# A helical minibinder against a glyoxalase-like domain

A loop tryptophan marked one side of the binding site on the target, a Glyoxalase/Bleomycin resistance-like N-terminal domain-containing protein. From there the site spread across strands bearing both hydrophobic and polar side chains. The binder, an 80-residue minibinder, laid helix 1 along this surface and made further contacts through helix 2.

Target sequence: MPRVSHFDIPVDDPARAQKFYEEVFDWKFDKWDGPMDYWLVKTGDDEPGINGGLSKRIPGQMGITNTINVPSVDEFTKKVIEKGGQLIVPKIAISKIGWFAQCMDTEGNAFGIIEMNEKAE

Starting binder: GAAELRQLYFEILIGTANLLVAGYLDRKRERRERGRPWSDDEDRAARAELYRAVKRAFERLAEYFEPQIEEAEREERRRR

A model of the two together, with the target as the first chain:
């Protein structure tokens, strides 16, 4: 069953936003030690829930972007289009992880879909 | 370990793609607000450019993460 598995929070001030979520919900943040500023958002350890990411806002980002796990990017891309959405980034392989596409719903919200498969190339 | 590195790789890839898409949507919105919306051909070209940018980003992230994941997997096999 397709479910949201990841969310991305755009923020104007990463330190301020992290403090807010830490103080209100006890979320944890780990800054990725790589070439771009991105924080992993841990909302829990062992209980049901999802984790996400946090990054500096690109102008025009208004809200959180969800990514939905699907059994087939090919099948669900077709369904998105058939039901009035749009395909923005067509299927791309994520080496050793799966396949990804970026879509837009009927309301103008962007969202991702991902098919997990460690054999993806 | 390898599982944690794969999860990190997955999350960074998704975040990167979302940022690149947001940039495209912002440029498209800006054109529309100025009364100069992209034609179908212009939008198609912008989306092709976006696709290539996401693909390049994924390739660079794979180059960054895959050696670390392979090393972690070798380490886990040695412990069996």
């Amino acid at each position: 069953m397709p479910r949201v598995s990841h969310f991305d929070i755009p923020v104007d001030d990463p330190a301020r936003a992290q403090k807010f979520y830490e103080e209100v919900f006890d979320w944890k943040f780990d800054k990725w030690d790589g070439p771009m500023d991105y924080w992993l958002v841990k909302t829990g350890d062992d209980e049901p829930g999802i984790n996400g990411g946090l990054s500096k806002r690109i102008p025009g980002q208004m809200g959180i972007t969800n990514t939905i796990n699907v059994p087939s990017v090919d099948e669900f891309t077709k369904k998105v289009i058939e039901k009035g959405g749009q395909l923005i980034v067509p299927k791309i392989a994520i080496s050793k992880i799966g396949w990804f596409a970026q879509c837009m719903d009927t309301e103008g919200n962007a969202f991702g879909i991902i098919e997990m498969n460690e054999k993806a190339e | 370990g390898a599982a944690e590195l794969r999860q990190l790789y997955f999350e960074i890839l998704i975040g990167t793609a979302n940022l690149l898409v947001a940039g495209y949507l912002d440029r498209k919105r800006e054109r529309r607000e100025r009364g100069r919306p992209w034609s179908d051909d212009e939008d198609r070209a912008a989306r092709a450019e976006l696709y290539r940018a996401v693909k390049r980003a994924f390739e660079r992230l794979a180059e960054y993460f895959e050696p670390q994941i392979e090393e972690a997997e070798r380490e886990e096999r040695r412990r069996r």

Every gain, loss and tie described here was estimated by computation, as was every structure, and none was measured. Each candidate was made from the current lead, initially the starting binder, and ranked against it.

## Helix 1 and the surface beneath it

The first candidate carried T16A, at a helix 1 threonine that rested against target M36. It ranked level with the starting binder and was not kept. Alanine still reached M36, suggesting that the threonine's hydroxyl and extra bulk added little.

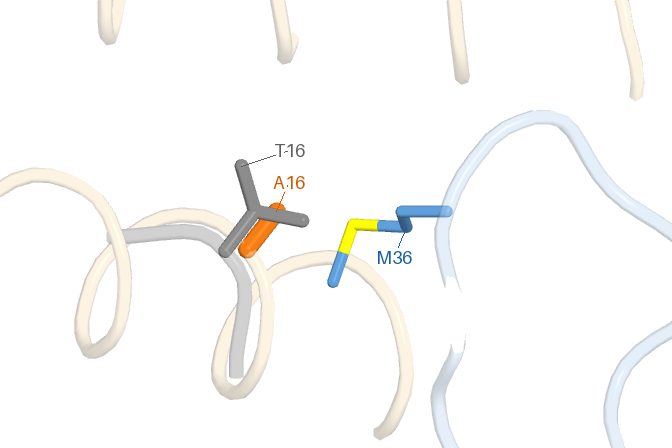
Binder mutation T16A beside target M36, with the old side chain in gray, the new one in orange and the target in blue. Throughout, dashed lines are the polar contacts of just the one model drawn; only those that persist from model to model count as bonds in the text.

F10L replaced a helix 1 phenylalanine that lay against target I114 and M116. This candidate ranked higher and became the current lead. Leucine kept both contacts, while binder Y9 lost its hydrogen bond to the backbone of target S95. A smaller aliphatic side chain may have fitted this hydrophobic patch more easily than a rigid ring, though the contacts alone did not explain the gain.

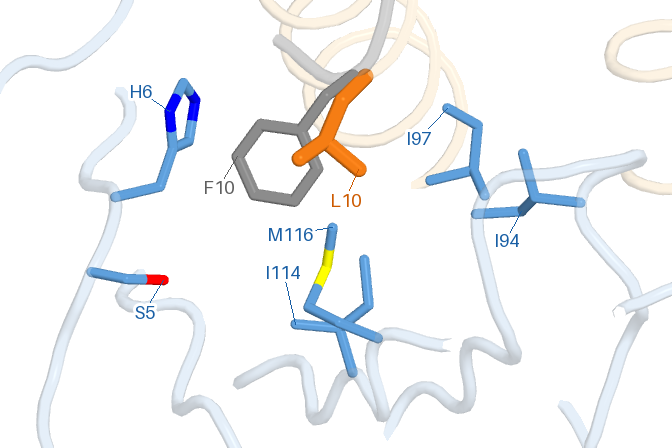
Binder mutation F10L among target H6, I94, I97, I114 and M116.

The next candidate combined I12V with E66T. Binder I12 touched target W32 and Y38, and E66, on helix 2, formed a hydrogen bond with target S95. The ranking hardly moved, and neither mutation was retained. Valine met only W32, and threonine found no stable partner, so the Y38 contact and the S95 bond both appeared dispensable.

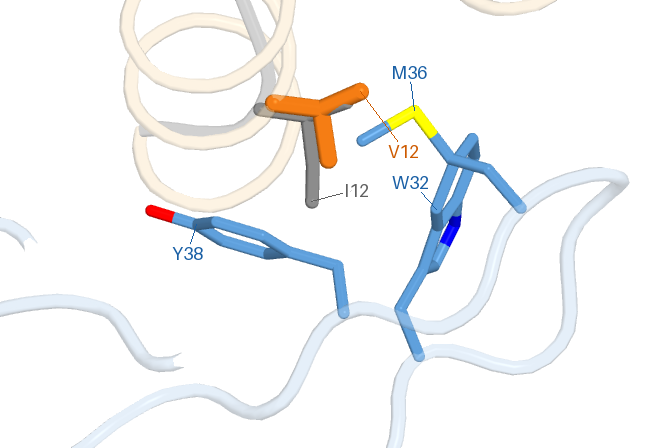
Binder mutation I12V near target W32, M36 and Y38.

## The Q86–I92 segment and the helix 1 face

R47K and Y51H were made together on helix 2. In the current lead, R47 formed hydrogen bonds with target Q86 and the backbone of L87, while Y51 leaned on target P90 and I92. The pair ranked about even with the lead and was set aside. Lysine only grazed target Q86, L87 and I88, whereas histidine preserved the tyrosine's contacts. Another long, positive side chain and a smaller ring seemed to be adequate substitutes.

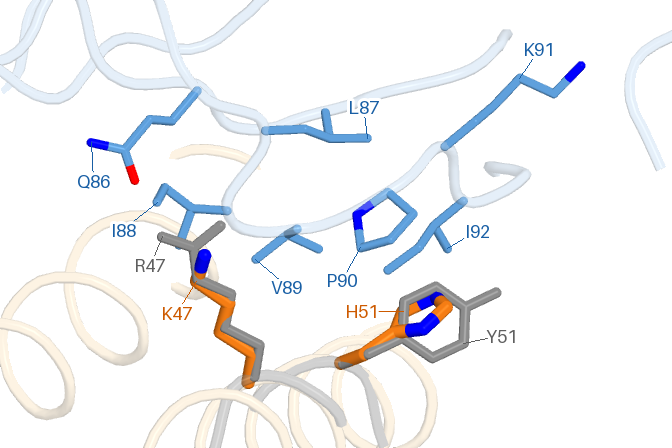
Binder mutations R47K and Y51H along the target segment from Q86 to I92.

T16A was tried again, now alongside F10L, with the threonine still against target M36. The result was a tie, leaving the lead unchanged. Alanine held the M36 contact as before, which again implied that a methyl group sufficed there.

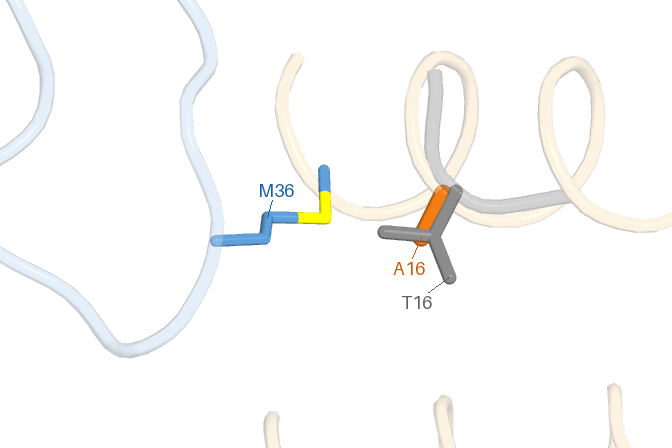
Binder mutation T16A next to target M36.

R29E reversed the charge of a helix 1 residue that only brushed target G60. It made no appreciable difference to the ranking and was dropped. Glutamate had no lasting contact with the target, and the position was probably too peripheral for its charge to matter.

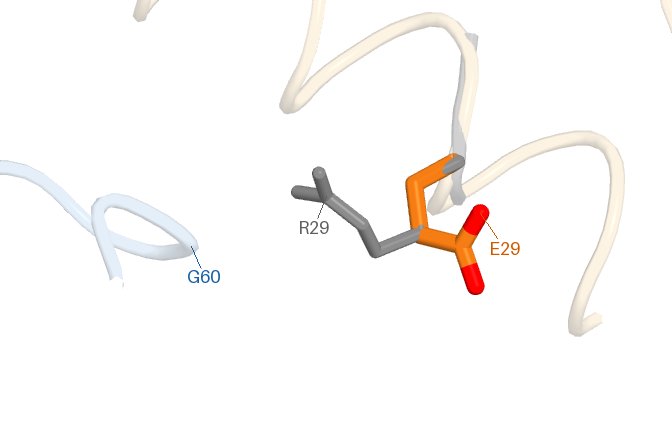
Binder mutation R29E near target G60.

Another candidate paired I14N with R47I. Binder I14 sat against target H6 and T67, and R47 made its hydrogen bonds to Q86 and the L87 backbone. The candidate ranked lower and was discarded. Asparagine remained against H6 and T67, the new isoleucine scarcely reached target I88, and binder V54 lost contact with target V89. Burying a polar amide at position 14 may have been costly, as may removing the charge at 47, but the two effects could not be separated.

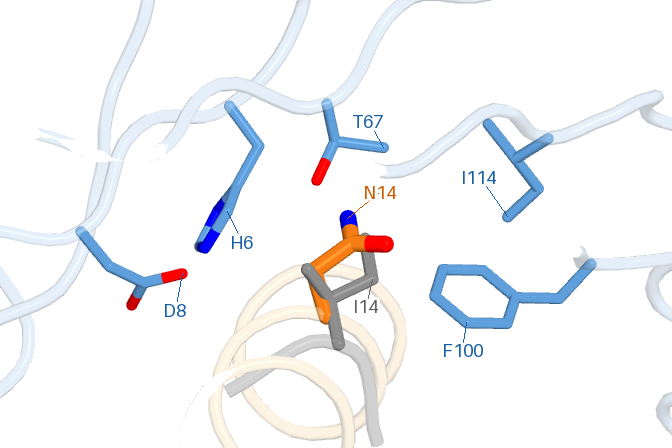
Binder mutation I14N among target H6, D8, T67, F100 and I114.

Y51H was then made alone, at the tyrosine lying over target P90 and I92. It ranked alongside the current lead and was not adopted. Histidine covered the same residues, so either ring apparently served. Binder R47 also lost its bond to the target L87 backbone, at no evident cost.

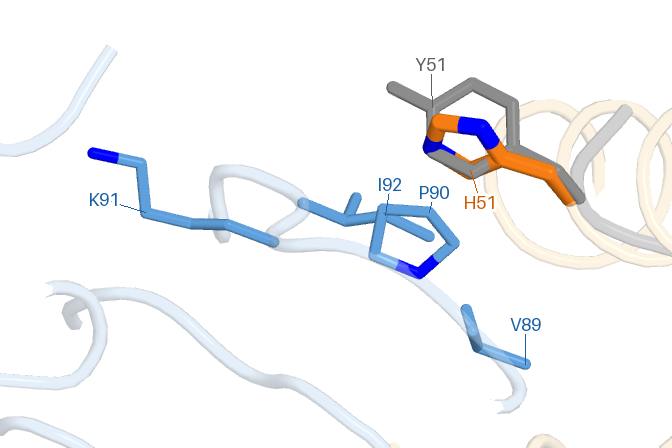
Binder mutation Y51H beside target V89, P90, K91 and I92.

I12V, also on its own, shortened the isoleucine that touched target W32 and Y38. The ranking held steady, and the lead kept its isoleucine. Valine again stayed on W32 and gave up Y38, supporting the idea that reaching Y38 mattered little.

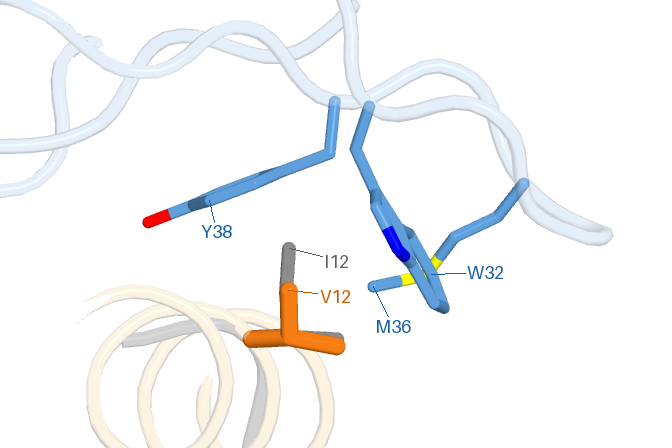
Binder mutation I12V with target W32, M36 and Y38.

R47H exchanged the arginine bonded to target Q86 and the L87 backbone for histidine. This candidate ranked lower, so arginine stayed. Histidine formed a hydrogen bond with the backbone of target I88 and touched I88 and P90, so a lack of contact did not explain the decline. Since lysine had been tolerated and the candidate containing isoleucine had fallen, a long, positively charged side chain was plausibly what suited this position.

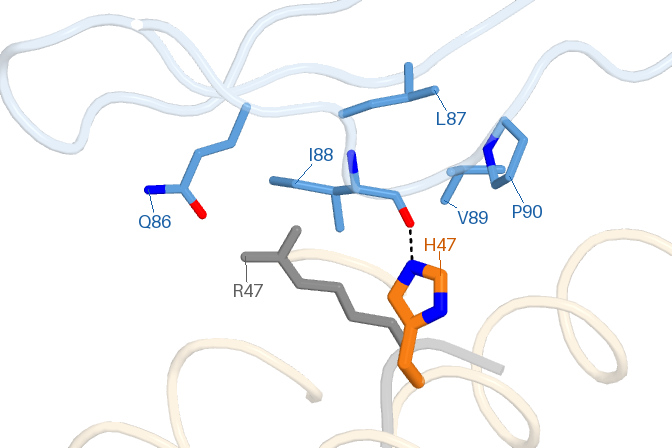
Binder mutation R47H beside target Q86, L87, I88, V89 and P90.

## The I92–I97 segment and the W32 loop

F58I altered a helix 2 phenylalanine that spanned target I92, I94 and F100. The candidate ranked about the same as the current lead and went no further. The new isoleucine reached only I92, while binder Y9 picked up a contact with target I94, perhaps making up for the missing ring.

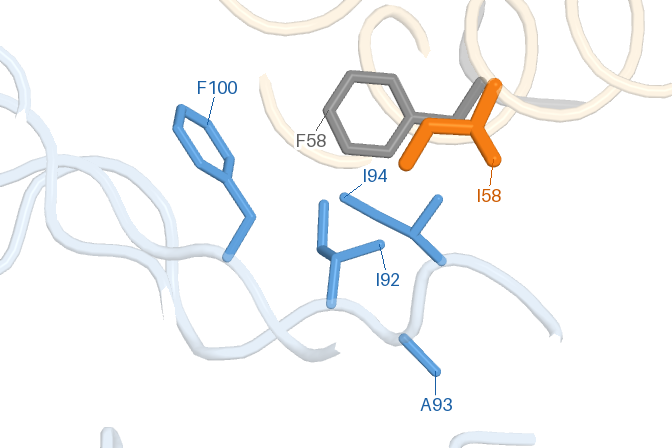
Binder mutation F58I among target I92, A93, I94 and F100.

F58S put a small polar residue in place of the same ring over target I92, I94 and F100. It too ranked level, and phenylalanine was retained. Serine traded the hydrophobic contacts for a hydrogen bond to the backbone of target A93. Binder Y9 gained contact with I94 and recovered its bond to the S95 backbone, so compensation by Y9 could account for both results at position 58.

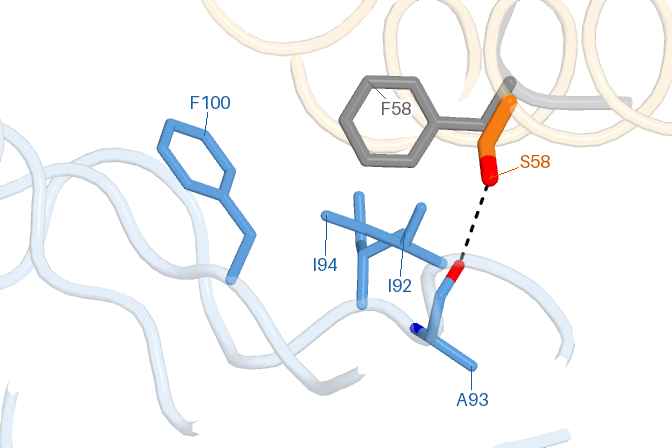
Binder mutation F58S with target I92, A93, I94 and F100.

On helix 1, R6M replaced an arginine that bonded to the backbone of target K96 and lay against I97. The ranking was essentially unchanged, and the mutation was not carried forward. Methionine rested against K96, as did binder E66, and Y9 regained its bond to the S95 backbone. Binder R47 lost its bonds to target Q86 and L87. Gains and losses may have cancelled, or these hydrogen bonds may have been worth little.

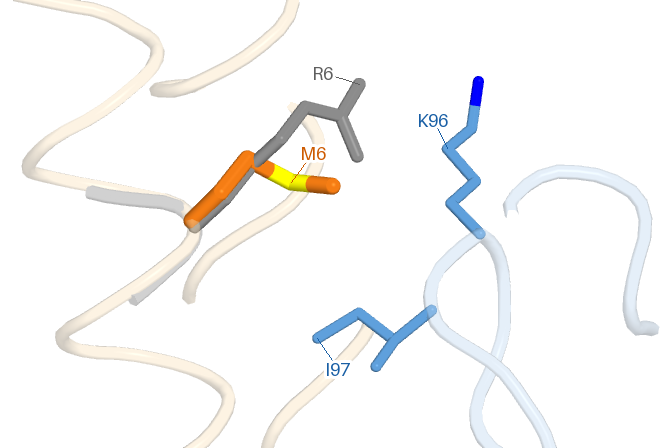
Binder mutation R6M beside target K96 and I97.

Y64E and E66L came together on helix 2, where Y64 lay against target W32 and E66 formed a hydrogen bond with target S95. The pair ranked higher and joined F10L in the current lead. Glutamate at 64 only skimmed W32, while leucine at 66 settled against target K96. Binder Y9 gained contact with I94 and a bond to the S95 backbone, and binder L19 reached target M36. Binder I12 lost target Y38, N18 lost target T65, and R47 lost its bond to Q86.

Leucine may have suited the aliphatic stem of K96, and the earlier tie involving E66T suggested that simply removing the glutamate was not enough. Neither Y64E nor E66L was tested alone, however, so the credit belonged to the pair.

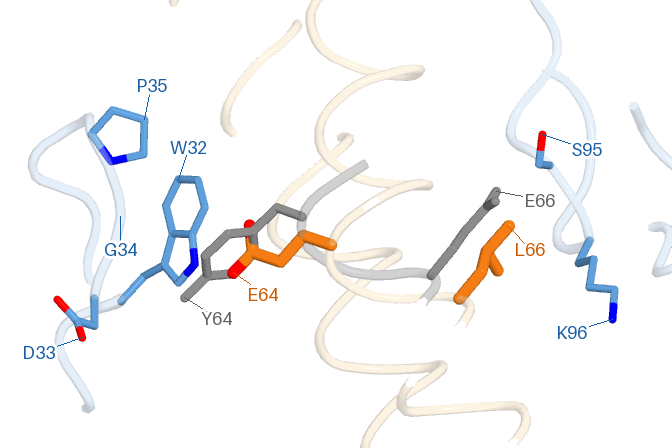
Binder mutations Y64E and E66L with target W32, D33, G34, P35, S95 and K96.

## Aliphatic contacts at W32, I94 and V89

I12V was repeated in this lead, where the isoleucine touched only target W32. It ranked no higher or lower to any real degree and was left out. Valine kept the W32 contact, so the isoleucine's additional carbon again seemed unnecessary.

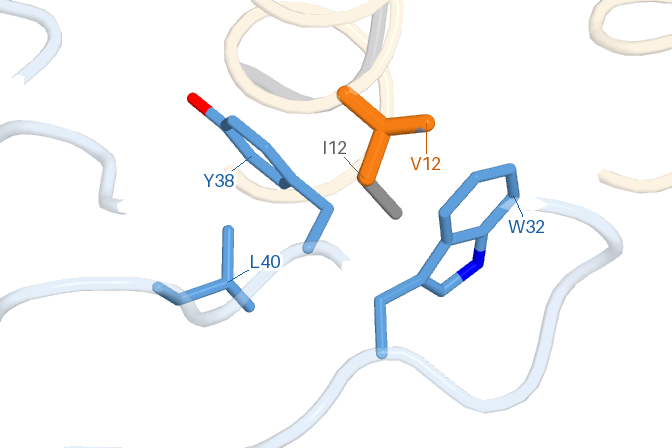
Binder mutation I12V near target W32, Y38 and L40.

L13A trimmed a helix 1 leucine that rested on target I94. The candidate ranked higher and took over as the current lead. Alanine still touched I94. Elsewhere, binder Y51 gained a hydrogen bond to the backbone of target K91, and binder E70 lost a salt bridge with target K96. The smaller side chain may have relieved crowding against I94 and let the helices seat more comfortably.

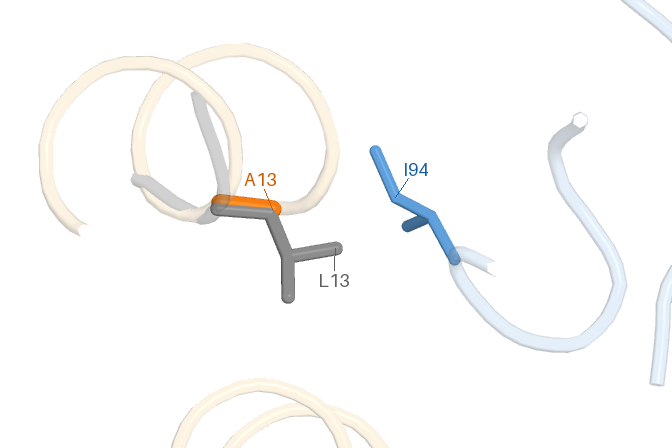
Binder mutation L13A against target I94.

L50V shortened a helix 2 leucine in contact with target V89. It ranked on a par with the current lead, which stayed as it was. Valine made only glancing contact with V89, and binder Y51 lost its bond to the K91 backbone. Binder V21 and R47 both gained contact with target I88, which possibly offset those losses.

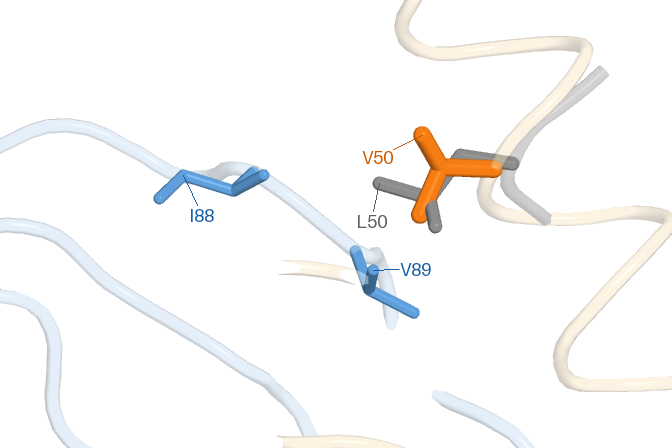
Binder mutation L50V beside target I88 and V89.

## The interface as a whole

The best design carried F10L, L13A, Y64E and E66L. It ranked far higher than the starting binder, and its interface was predicted with confidence.

Final binder: GAAELRQLYLEIAIGTANLLVAGYLDRKRERRERGRPWSDDEDRAARAELYRAVKRAFERLAEEFLPQIEEAEREERRRR

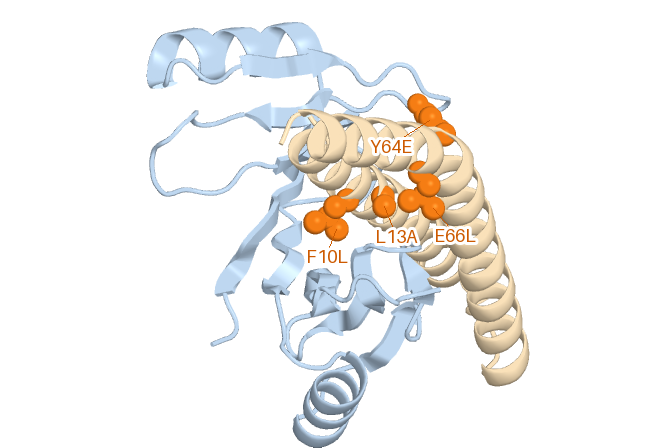
The whole final complex, with the target in pale blue, the binder in pale orange and the side chains that differ from the start as orange spheres.

In this model, helix 1 carried most of the interface. Binder Y9, L10 and A13 covered the hydrophobic surface formed by target I94, I97, I114 and M116. Binder I14 sat against target H6, T67 and F100, and N18 formed hydrogen bonds with target D8 and Q102. On helix 2, L50, Y51, V54 and F58 followed the target from V89 to I94, while binder I12 and L61 met target W32. Several of these binder residues, including Y9 and N18, were never mutated, so their importance rested on the modelled contacts alone.

The predictions favored modestly sized hydrophobic side chains on helix 1, with leucine over phenylalanine at position 10 and alanine over leucine at 13. They also favored leucine at 66, against target K96, in combination with glutamate at 64. Position 47 appeared to need a long, positive side chain, whereas positions 6, 12, 16, 29, 50, 51 and 58 accepted the substitutions tried without benefit. For predicted binding, the changes to avoid were histidine at 47 and the pairing of a polar asparagine at 14 with isoleucine at 47.